Client: The target is a DUF3786 domain-containing protein from Desulfosporosinus.

Target sequence: MLRLGATLSGDKLSIKCLGKDFTVDAKGNIISDCHVNIWVTVPLLNYIIHCAGNDLTGKWVTFRELSKEKIWDSYFEHKFEKPLKQIADIYPDLLEDMIHIFGGKQVEKSYSSDISLVLYPLPKVPMLICYSKPEEDLESKLNVFFDSSAGDNLNVDLIYSLCGGLLTMFEKIKSRHIQP

Starting minibinder: MSELNLESIIKTYKRQMKLLIDDFVEESKAFNEDLDFSEFDEETRKEFKKHEDKMIERLYKLGEEN

Computed backbone of the complex, before any changes:
């Protein structure tokens, strides 16, 4: 198995990003049957260049713990977790799309959530999403965690950038299903 | 032999990343500007802006020297 979680096919390298195949040729061109968004390009190349390929630890950490800067507690919450929660509140089938369309895997419930699932933006950069639906007197909750090795496999600023791209994609999916 | 091929591919991919970095950073800047931080006090908002500016600098450096 390649250290990247990739497949070699001829002179081209194939890597799954959210269950979708992205192929990088010998010249560095990124090819896919789906739209190749700018958000995936630099992170995919950086991953190929710099991924240590270490085994996943199985220990889930927050983005603050991954980046080792306190500012990320509130910054990551407001830039990613809150907006993603709002999408899931409005479009509850998002979690099923994560599993059935985007290669997500439902896992045992963690952190007192209603549902826990793991997305793979890149094979060695798993993202755990823990979501609890809103109730009469309780706001919904959504928390995001990463494997503690993720920062060895992709630059943490680029992990954050991938989150931005994910949010943009999920917002478009919500818009297609909520607005007839 | 596969190590030699890998080194050449890596150099090529670094070159490709340089070509893409300016557009990538512009998207990152747009994303940074899209969110309302009005619930935070002025000092915190200034810290977030500094954080964003430093992050943008680091992103540009990914495209500079490898």
């Amino acid at each position: 198995m390649l250290r990247l979680g990739a497949t070699l096919s001829g002179d081209k390298l194939s890597i799954k990003c959210l269950g979708k195949d992205f192929t990088v040729d010998a010249k560095g061109n990124i090819i896919s049957d789906c739209h190749v968004n700018i958000w995936v390009t630099v992170p995919l190349l950086n991953y190929i260049i710099h991924c240590a390929g270490n085994d996943l630890t199985g220990k889930w950490v927050t983005f603050r713990e991954l980046s080792k800067e306190k500012i990320w507690d509130s910054y990551f919450e407001h830039k990613f977790e809150k907006p993603l929660k709002q999408i899931a509140d409005i479009y509850p089938d998002l979690l099923e799309d994560m599993i059935h369309i985007f290669g997500g895997k439902q896992v045992e419930k963690s952190y007192s959530s209603d549902i826990s699932l793991v997305l793979y933006p890149l094979p060695k950069v798993p993202m755990l999403i823990c979501y609890s639906k809103p109730e009469e007197d309780l706001e919904s909750k959504l928390n995001v965690f990463f494997d503690s090795s993720a920062g060895d496999n992709l630059n943490v600023d680029l992990i954050y950038s991938l989150c931005g791209g994910l949010l943009t994609m999920f917002e478009k999916i919500k818009s297609r299903h909520i607005q007839p | 032999m596969s190590e030699l091929n890998l080194e050449s591919i890596i150099k090529t991919y670094k070159r490709q990343m340089k070509l893409l970095i300016d557009d990538f950073v512009e998207e990152s800047k747009a994303f940074n500007e899209d969110l309302d931080f009005s619930e935070f006090d002025e000092e915190t908002r200034k810290e977030f802006k500094k954080h964003e500016d430093k992050m943008i600098e680091r992103l540009y450096k990914l495209g500079e020297e490898n």

Consultant: Every structure and binding change here is a computational prediction, unconfirmed by measurement.

Client: What do Leu20→Pro and Asn32→His do to the interaction?

Consultant: They are predicted to loosen it. Position 20 only grazes the target's Ile38, Val42 and Leu45 either way, but proline may distort the binder's first helix. His32 also loses asparagine's backbone hydrogen bond to target Lys79.

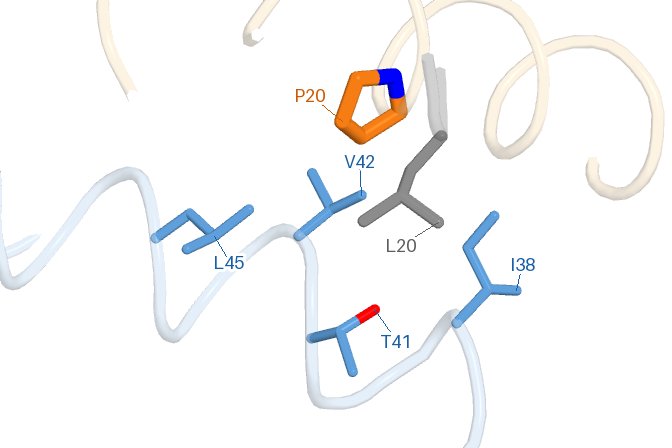
Leu20→Pro near target Ile38, Thr41, Val42 and Leu45, with the old side chain gray, the new one orange and target residues blue. These views use one predicted model apiece and draw its polar contacts as dashes; the text counts only contacts that most of the models share.

Client: Is the candidate with Met17→Ile and Leu35→Glu the better binder?

Consultant: Yes, predicted better, so it becomes the parent. Ile17, in the first helix, still rests against target Leu45 and Asn46, and Glu35, in the second, against Lys79. Glutamate may suit that positive neighbor, but the contacts don't explain the gain.

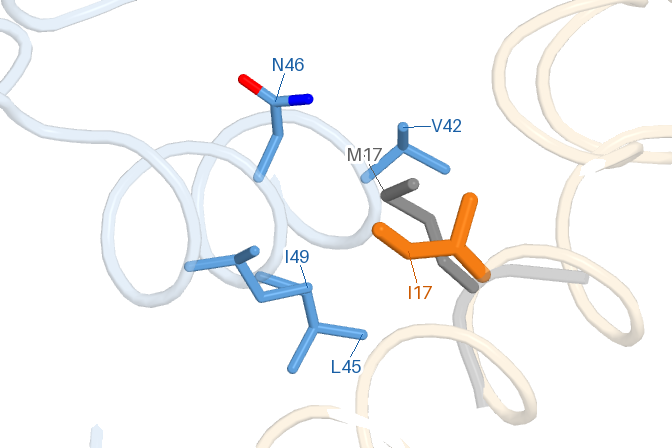
Met17→Ile beside target Val42, Leu45, Asn46 and Ile49.

Client: Would Ile21→Val, Asp34→Gln and Asp36→Asn hurt binding?

Consultant: No real effect is predicted, and the parent stays. The shorter Val21 no longer reaches target Val42, while the two aspartates only brushed target Lys79 and His78. These contacts seem dispensable here.

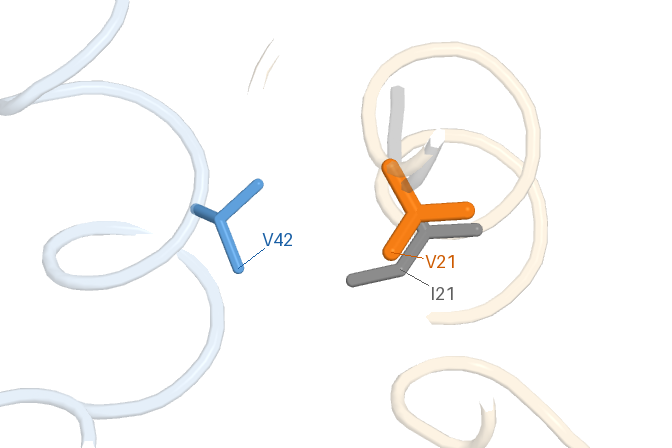
Ile21→Val with target Val42.

Client: Which way does affinity move with Asn5→Thr and Met55→Phe?

Consultant: Predicted affinity stays put. Position 5, in the opening loop, has no lasting contact either way. In the third helix, Phe55 keeps methionine's contacts with target Asp157 and Tyr160 but loses Trp72, so the ring offers no evident advantage.

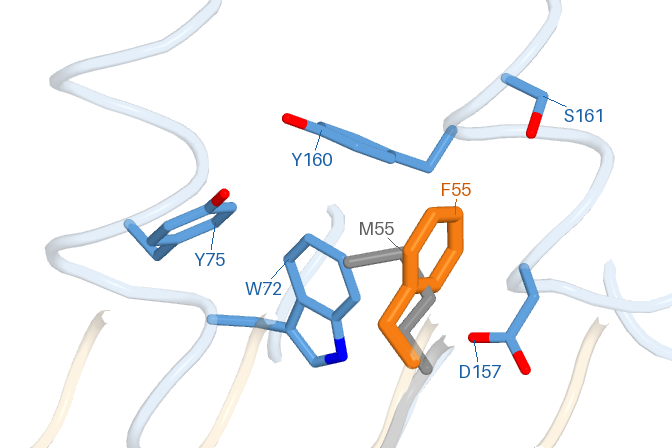
Met55→Phe among target Trp72, Tyr75, Asp157 and Tyr160.

Client: Would Thr12→Val, Leu20→Arg and Phe31→Tyr bind less well than the parent?

Consultant: No, about as well, by prediction. Val12 still meets target Lys27, and Arg20 stays peripheral. Tyr31 adds contact with target Trp39 and a hydrogen bond to Lys79's backbone, without net benefit.

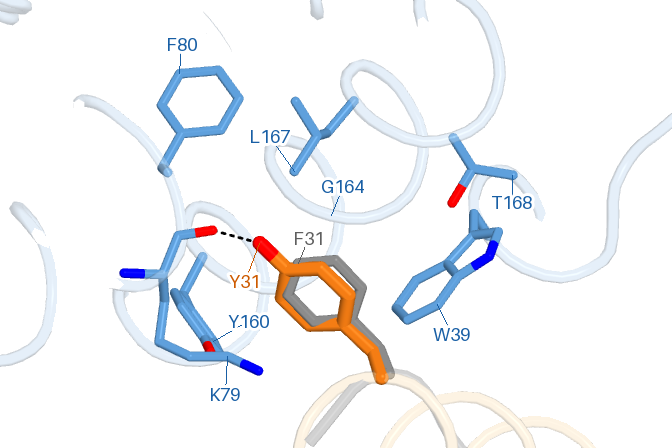
Phe31→Tyr among target Trp39, Lys79, Tyr160 and Leu167.

Client: What do Gln16→Lys and Arg58→Leu do?

Consultant: They loosen the modelled interaction. Lys16 gains a hydrogen bond to target Asn29, but Leu58, in the third helix, cannot keep arginine's salt bridge to target Asp157. That lost charge pair is a plausible cause.

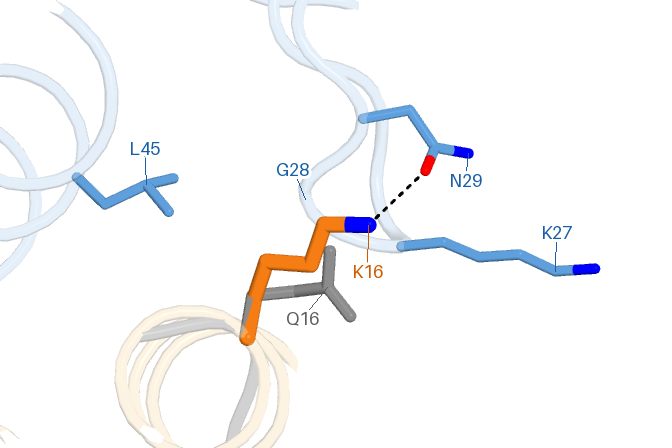
Gln16→Lys near target Gly28, Asn29 and Leu45.

Client: Do Glu27→Arg and Glu47→Tyr make a better binder?

Consultant: No, predicted comparable. Position 27 trades target Ile38 for Trp39, and Tyr47 settles against target Ile71. The binder shifts, gaining some contacts along its first helix and shedding others, which may cancel out.

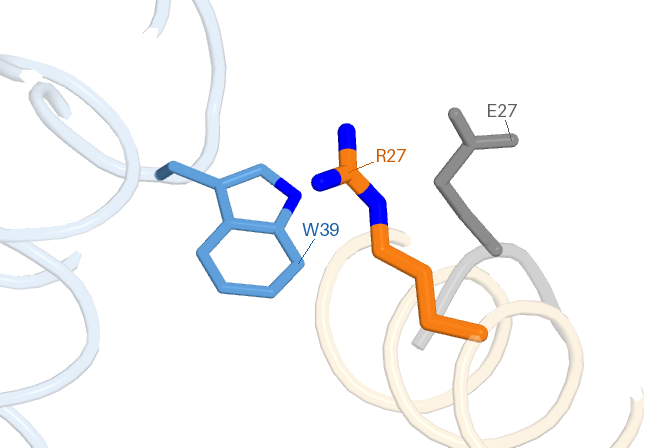
Glu27→Arg beside target Trp39, with the old binder overlaid on the new pose.

Client: Would Phe24→Met, Glu27→Gln and Leu59→Phe hurt?

Consultant: Yes, they are predicted to hurt. The binder's Phe24 fills a largely hydrophobic patch of target Ile38, Trp39, Val42, Pro43, Leu158 and Ser161, whereas methionine reaches only Val42 and Leu158. Gln27 adds target Trp39 and Phe59 adds Asp157 and Leu158, apparently too little to compensate.

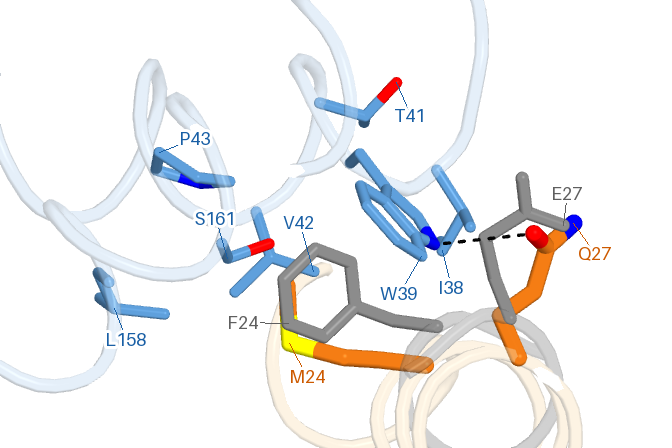
Phe24→Met and Glu27→Gln near target Ile38, Trp39, Val42 and Leu158.

Client: Where does affinity go with Glu27→Leu and Glu35→Arg?

Consultant: Nowhere, in the prediction. Leu27 adds target Trp39 to its Ile38 contact. Arg35 lies against target Lys79 just as glutamate does, which argues against charge at 35 mattering much.

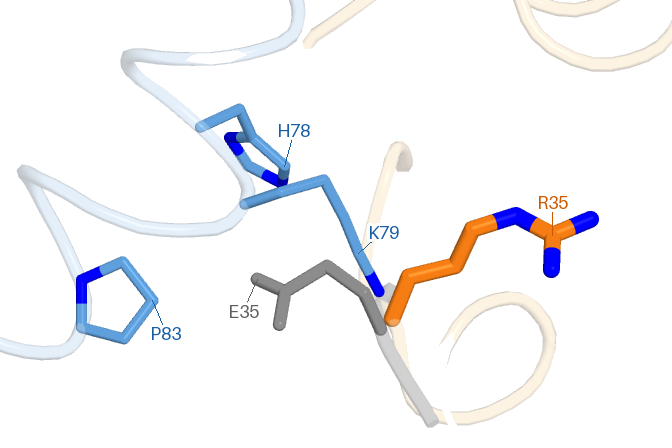
Glu35→Arg near target His78, Lys79 and Pro83.

Client: Would Thr12→Trp and Phe24→Trp bind less well?

Consultant: Yes, far less well, as computed. Trp12 still touches target Lys27, and Trp24 keeps all of phenylalanine's partners while adding a hydrogen bond to target Trp39's backbone. The large rings may crowd the interface, but the contacts don't account for so large a drop.

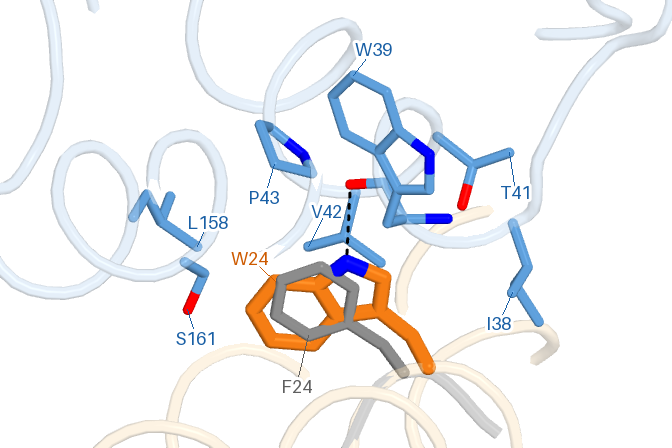
Phe24→Trp among target Ile38, Trp39, Val42, Pro43 and Leu158.

Client: What do Ile17→Phe and Phe31→Lys do to the interaction?

Consultant: They are predicted to tighten it, making this the parent. Position 17 moves from target Leu45 and Asn46 to the hydrophobic Val42 and Leu158. Lys31 gives up all of phenylalanine's contacts, including target Lys79, Tyr160 and Leu167. The binder shifts, bringing its Ile9 onto target Val24 and Ile49. The new seating may be the benefit, though neither swap can be credited alone.

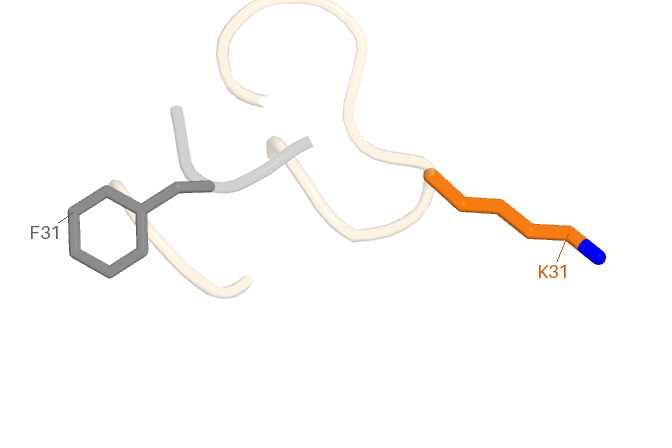
Phe31→Lys, with the old binder overlaid on the new pose and no target residue close enough to draw.

Client: Is the candidate with Phe17→Leu, Glu27→Ile and Glu52→Asp better?

Consultant: No, predicted worse. Leu17 keeps target Val42 but exchanges Leu158 for Leu45 and Asn46. Ile27 meets target Ile38, and Asp52 preserves the hydrogen bond to target Tyr75. The binder shifts and its Ile9 leaves target Val24 and Ile49, suggesting that the ring at 17 supports the parent's seating.

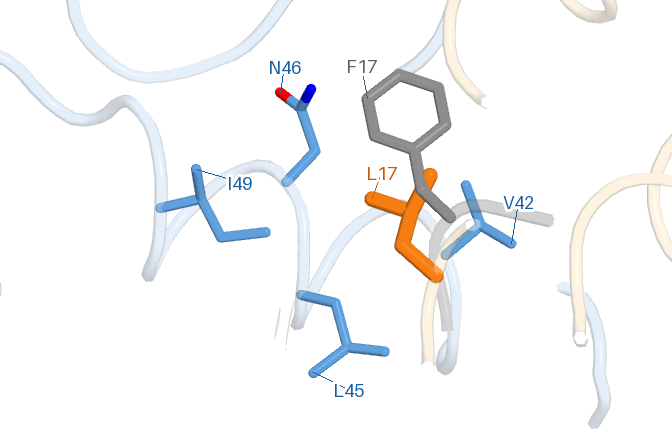
Phe17→Leu near target Val42, Leu45 and Asn46, with the old binder overlaid on the new pose.

Client: Would Leu4→Glu and Phe48→Arg hurt?

Consultant: Yes, the predicted harm is large. The binder's Leu4 only skims target Ala26, but its Phe48, in the third helix, covers target Ile71, Ser74 and Tyr75. Arginine retains only Tyr75, and the binder shifts. Losing that nonpolar cover probably matters most.

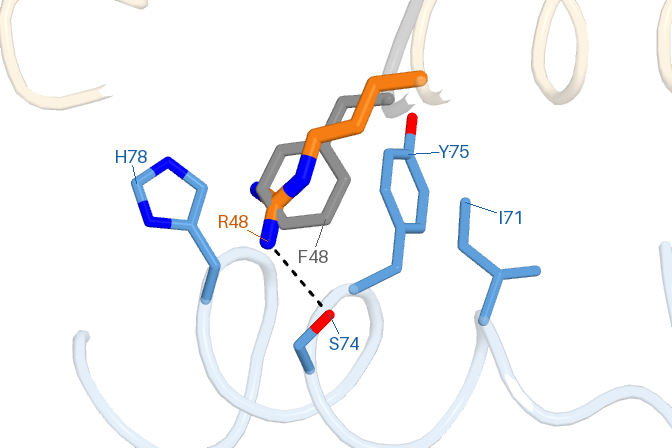
Phe48→Arg near target Ile71, Ser74, Tyr75 and His78.

Client: Which way does affinity move with Gln16→Lys and Phe48→Ile?

Consultant: Downward, the prediction says. Lys16 hydrogen-bonds to the backbone of target Gly28, abandoning Thr41 and Ile38, and the pose changes. The binder's Ile48 reaches only target Tyr75, so hydrophobicity alone seems insufficient there.

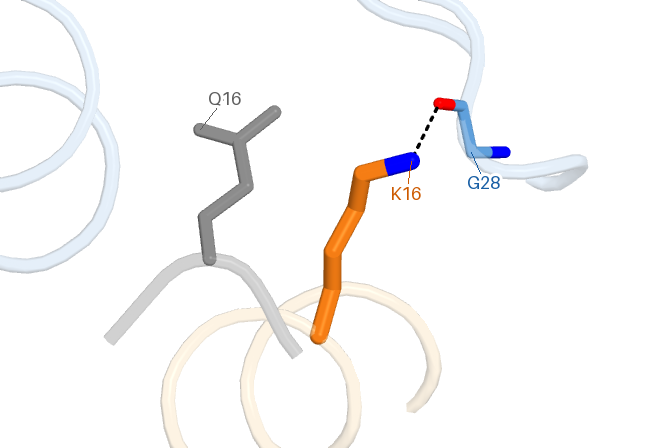
Gln16→Lys beside target Gly28, with the old binder overlaid on the new pose.

Client: Would Tyr13→Phe and Phe17→Ile bind less well?

Consultant: Yes, they are expected to. Without its hydroxyl, position 13 loses the hydrogen bond to target Asn46 and slides toward Val24 and Gly28. Ile17 leaves target Val42 and Leu158, and the binder's Ile9 is again displaced. Either swap could be responsible.

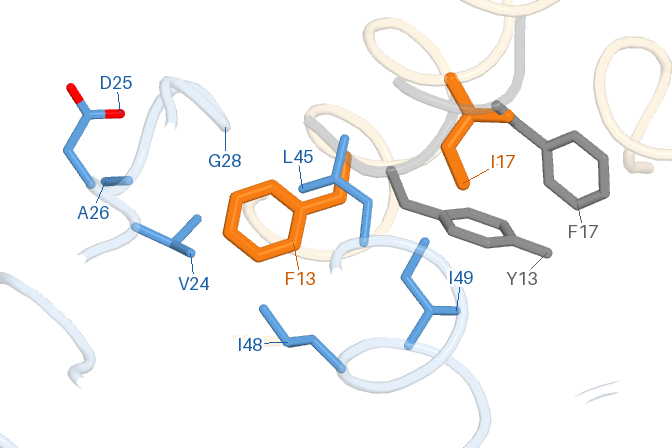
Tyr13→Phe and Phe17→Ile near target Val24, Gly28, Leu45 and Ile49, with the old binder overlaid on the new pose.

Client: What do Asn5→Tyr and Phe48→Ser do?

Consultant: They greatly loosen the predicted interaction. Tyr5 merely brushes target Ala26, where asparagine sat snugly. The small, polar Ser48 loses target Ile71 and Ser74, again pointing to a need for the ring.

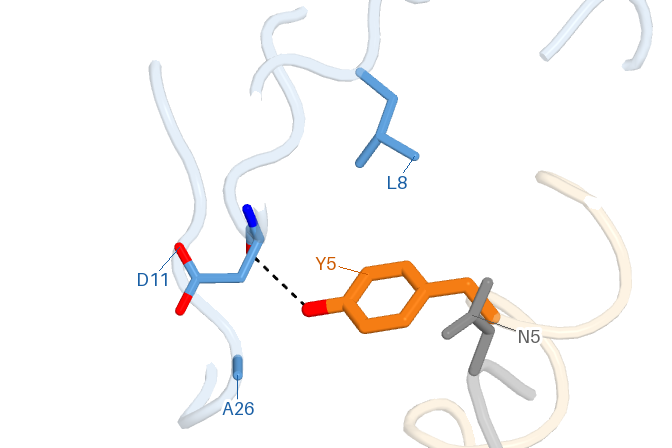
Asn5→Tyr near target Leu8, Asp11 and Ala26, with the old binder overlaid on the new pose.

Client: Do Ser8→Gly, Glu27→Asp and Ser38→Leu make a better binder?

Consultant: Yes, predicted better, and this becomes the parent. Glu27 hardly reached target Trp39 and Lys79, whereas the shorter Asp27 rests on the first and forms a salt bridge with the second. Gly8 eases off target Lys27, perhaps making room for a new backbone hydrogen bond between binder Ile9 and target Ala26. Position 38 makes no lasting contact either way. The three share the credit.

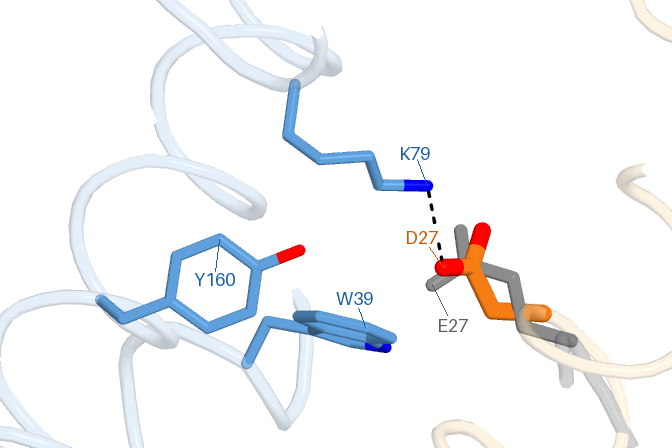
Glu27→Asp with target Trp39, Lys79 and Tyr160.

Client: Would Tyr13→Phe, Phe48→Met and Arg58→Ala hurt?

Consultant: Yes, severely, by prediction. Phe13 keeps its packing but loses the hydrogen bond to target Asn46. Met48 loses target His78, and Ala58 forfeits the salt bridge to target Asp157. These losses may add up.

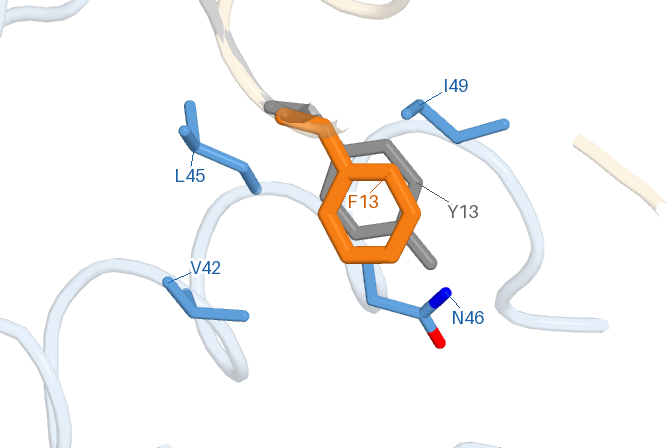
Tyr13→Phe among target Val42, Leu45, Asn46 and Ile49.

Client: Which design is best overall?

Consultant: The one carrying Gly8, Phe17, Asp27, Lys31, Glu35 and Leu38. It is predicted to bind far better than the start, with a confidently modelled interface.

Its sequence: MSELNLEGIIKTYKRQFKLLIDDFVEDSKAKNEDEDFLEFDEETRKEFKKHEDKMIERLYKLGEEN

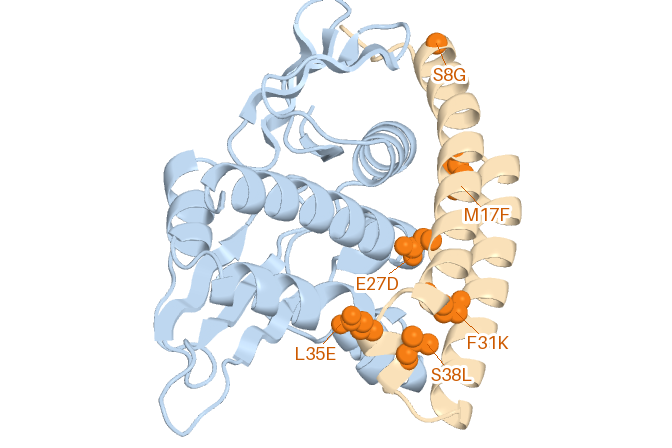
The final complex, with the target pale blue, the binder pale orange and side chains that differ from the start as orange spheres.

Client: What does this target want from a binder?

Consultant: The predictions favor hydrophobic packing from two helices, with polar anchors alongside, although every swap came with others, so individual roles are inferred.

In the binder's first helix, they favor Ile9 against target Val24 and Ile49, Tyr13 hydrogen-bonded to Asn46, and Gln16 to Thr41. Phenylalanine suits both 17, against target Val42 and Leu158, and 24, against Trp39 and Tyr160. Aspartate at 27 pairs with target Lys79.

In the third helix, they favor Phe48 over target Ile71, Ser74, Tyr75 and His78, and Arg58 paired with target Asp157. Binder Glu52 hydrogen-bonds to target Tyr75, and Met55 lies against Trp72 and Tyr160.

They disfavor replacing the phenylalanines at 17, 24 or 48, removing Tyr13's hydroxyl or Arg58's charge, and introducing lysine at 16 or proline at 20. Positions 31 and 35 seem more forgiving, and extra contacts alone are no guarantee of better predicted binding.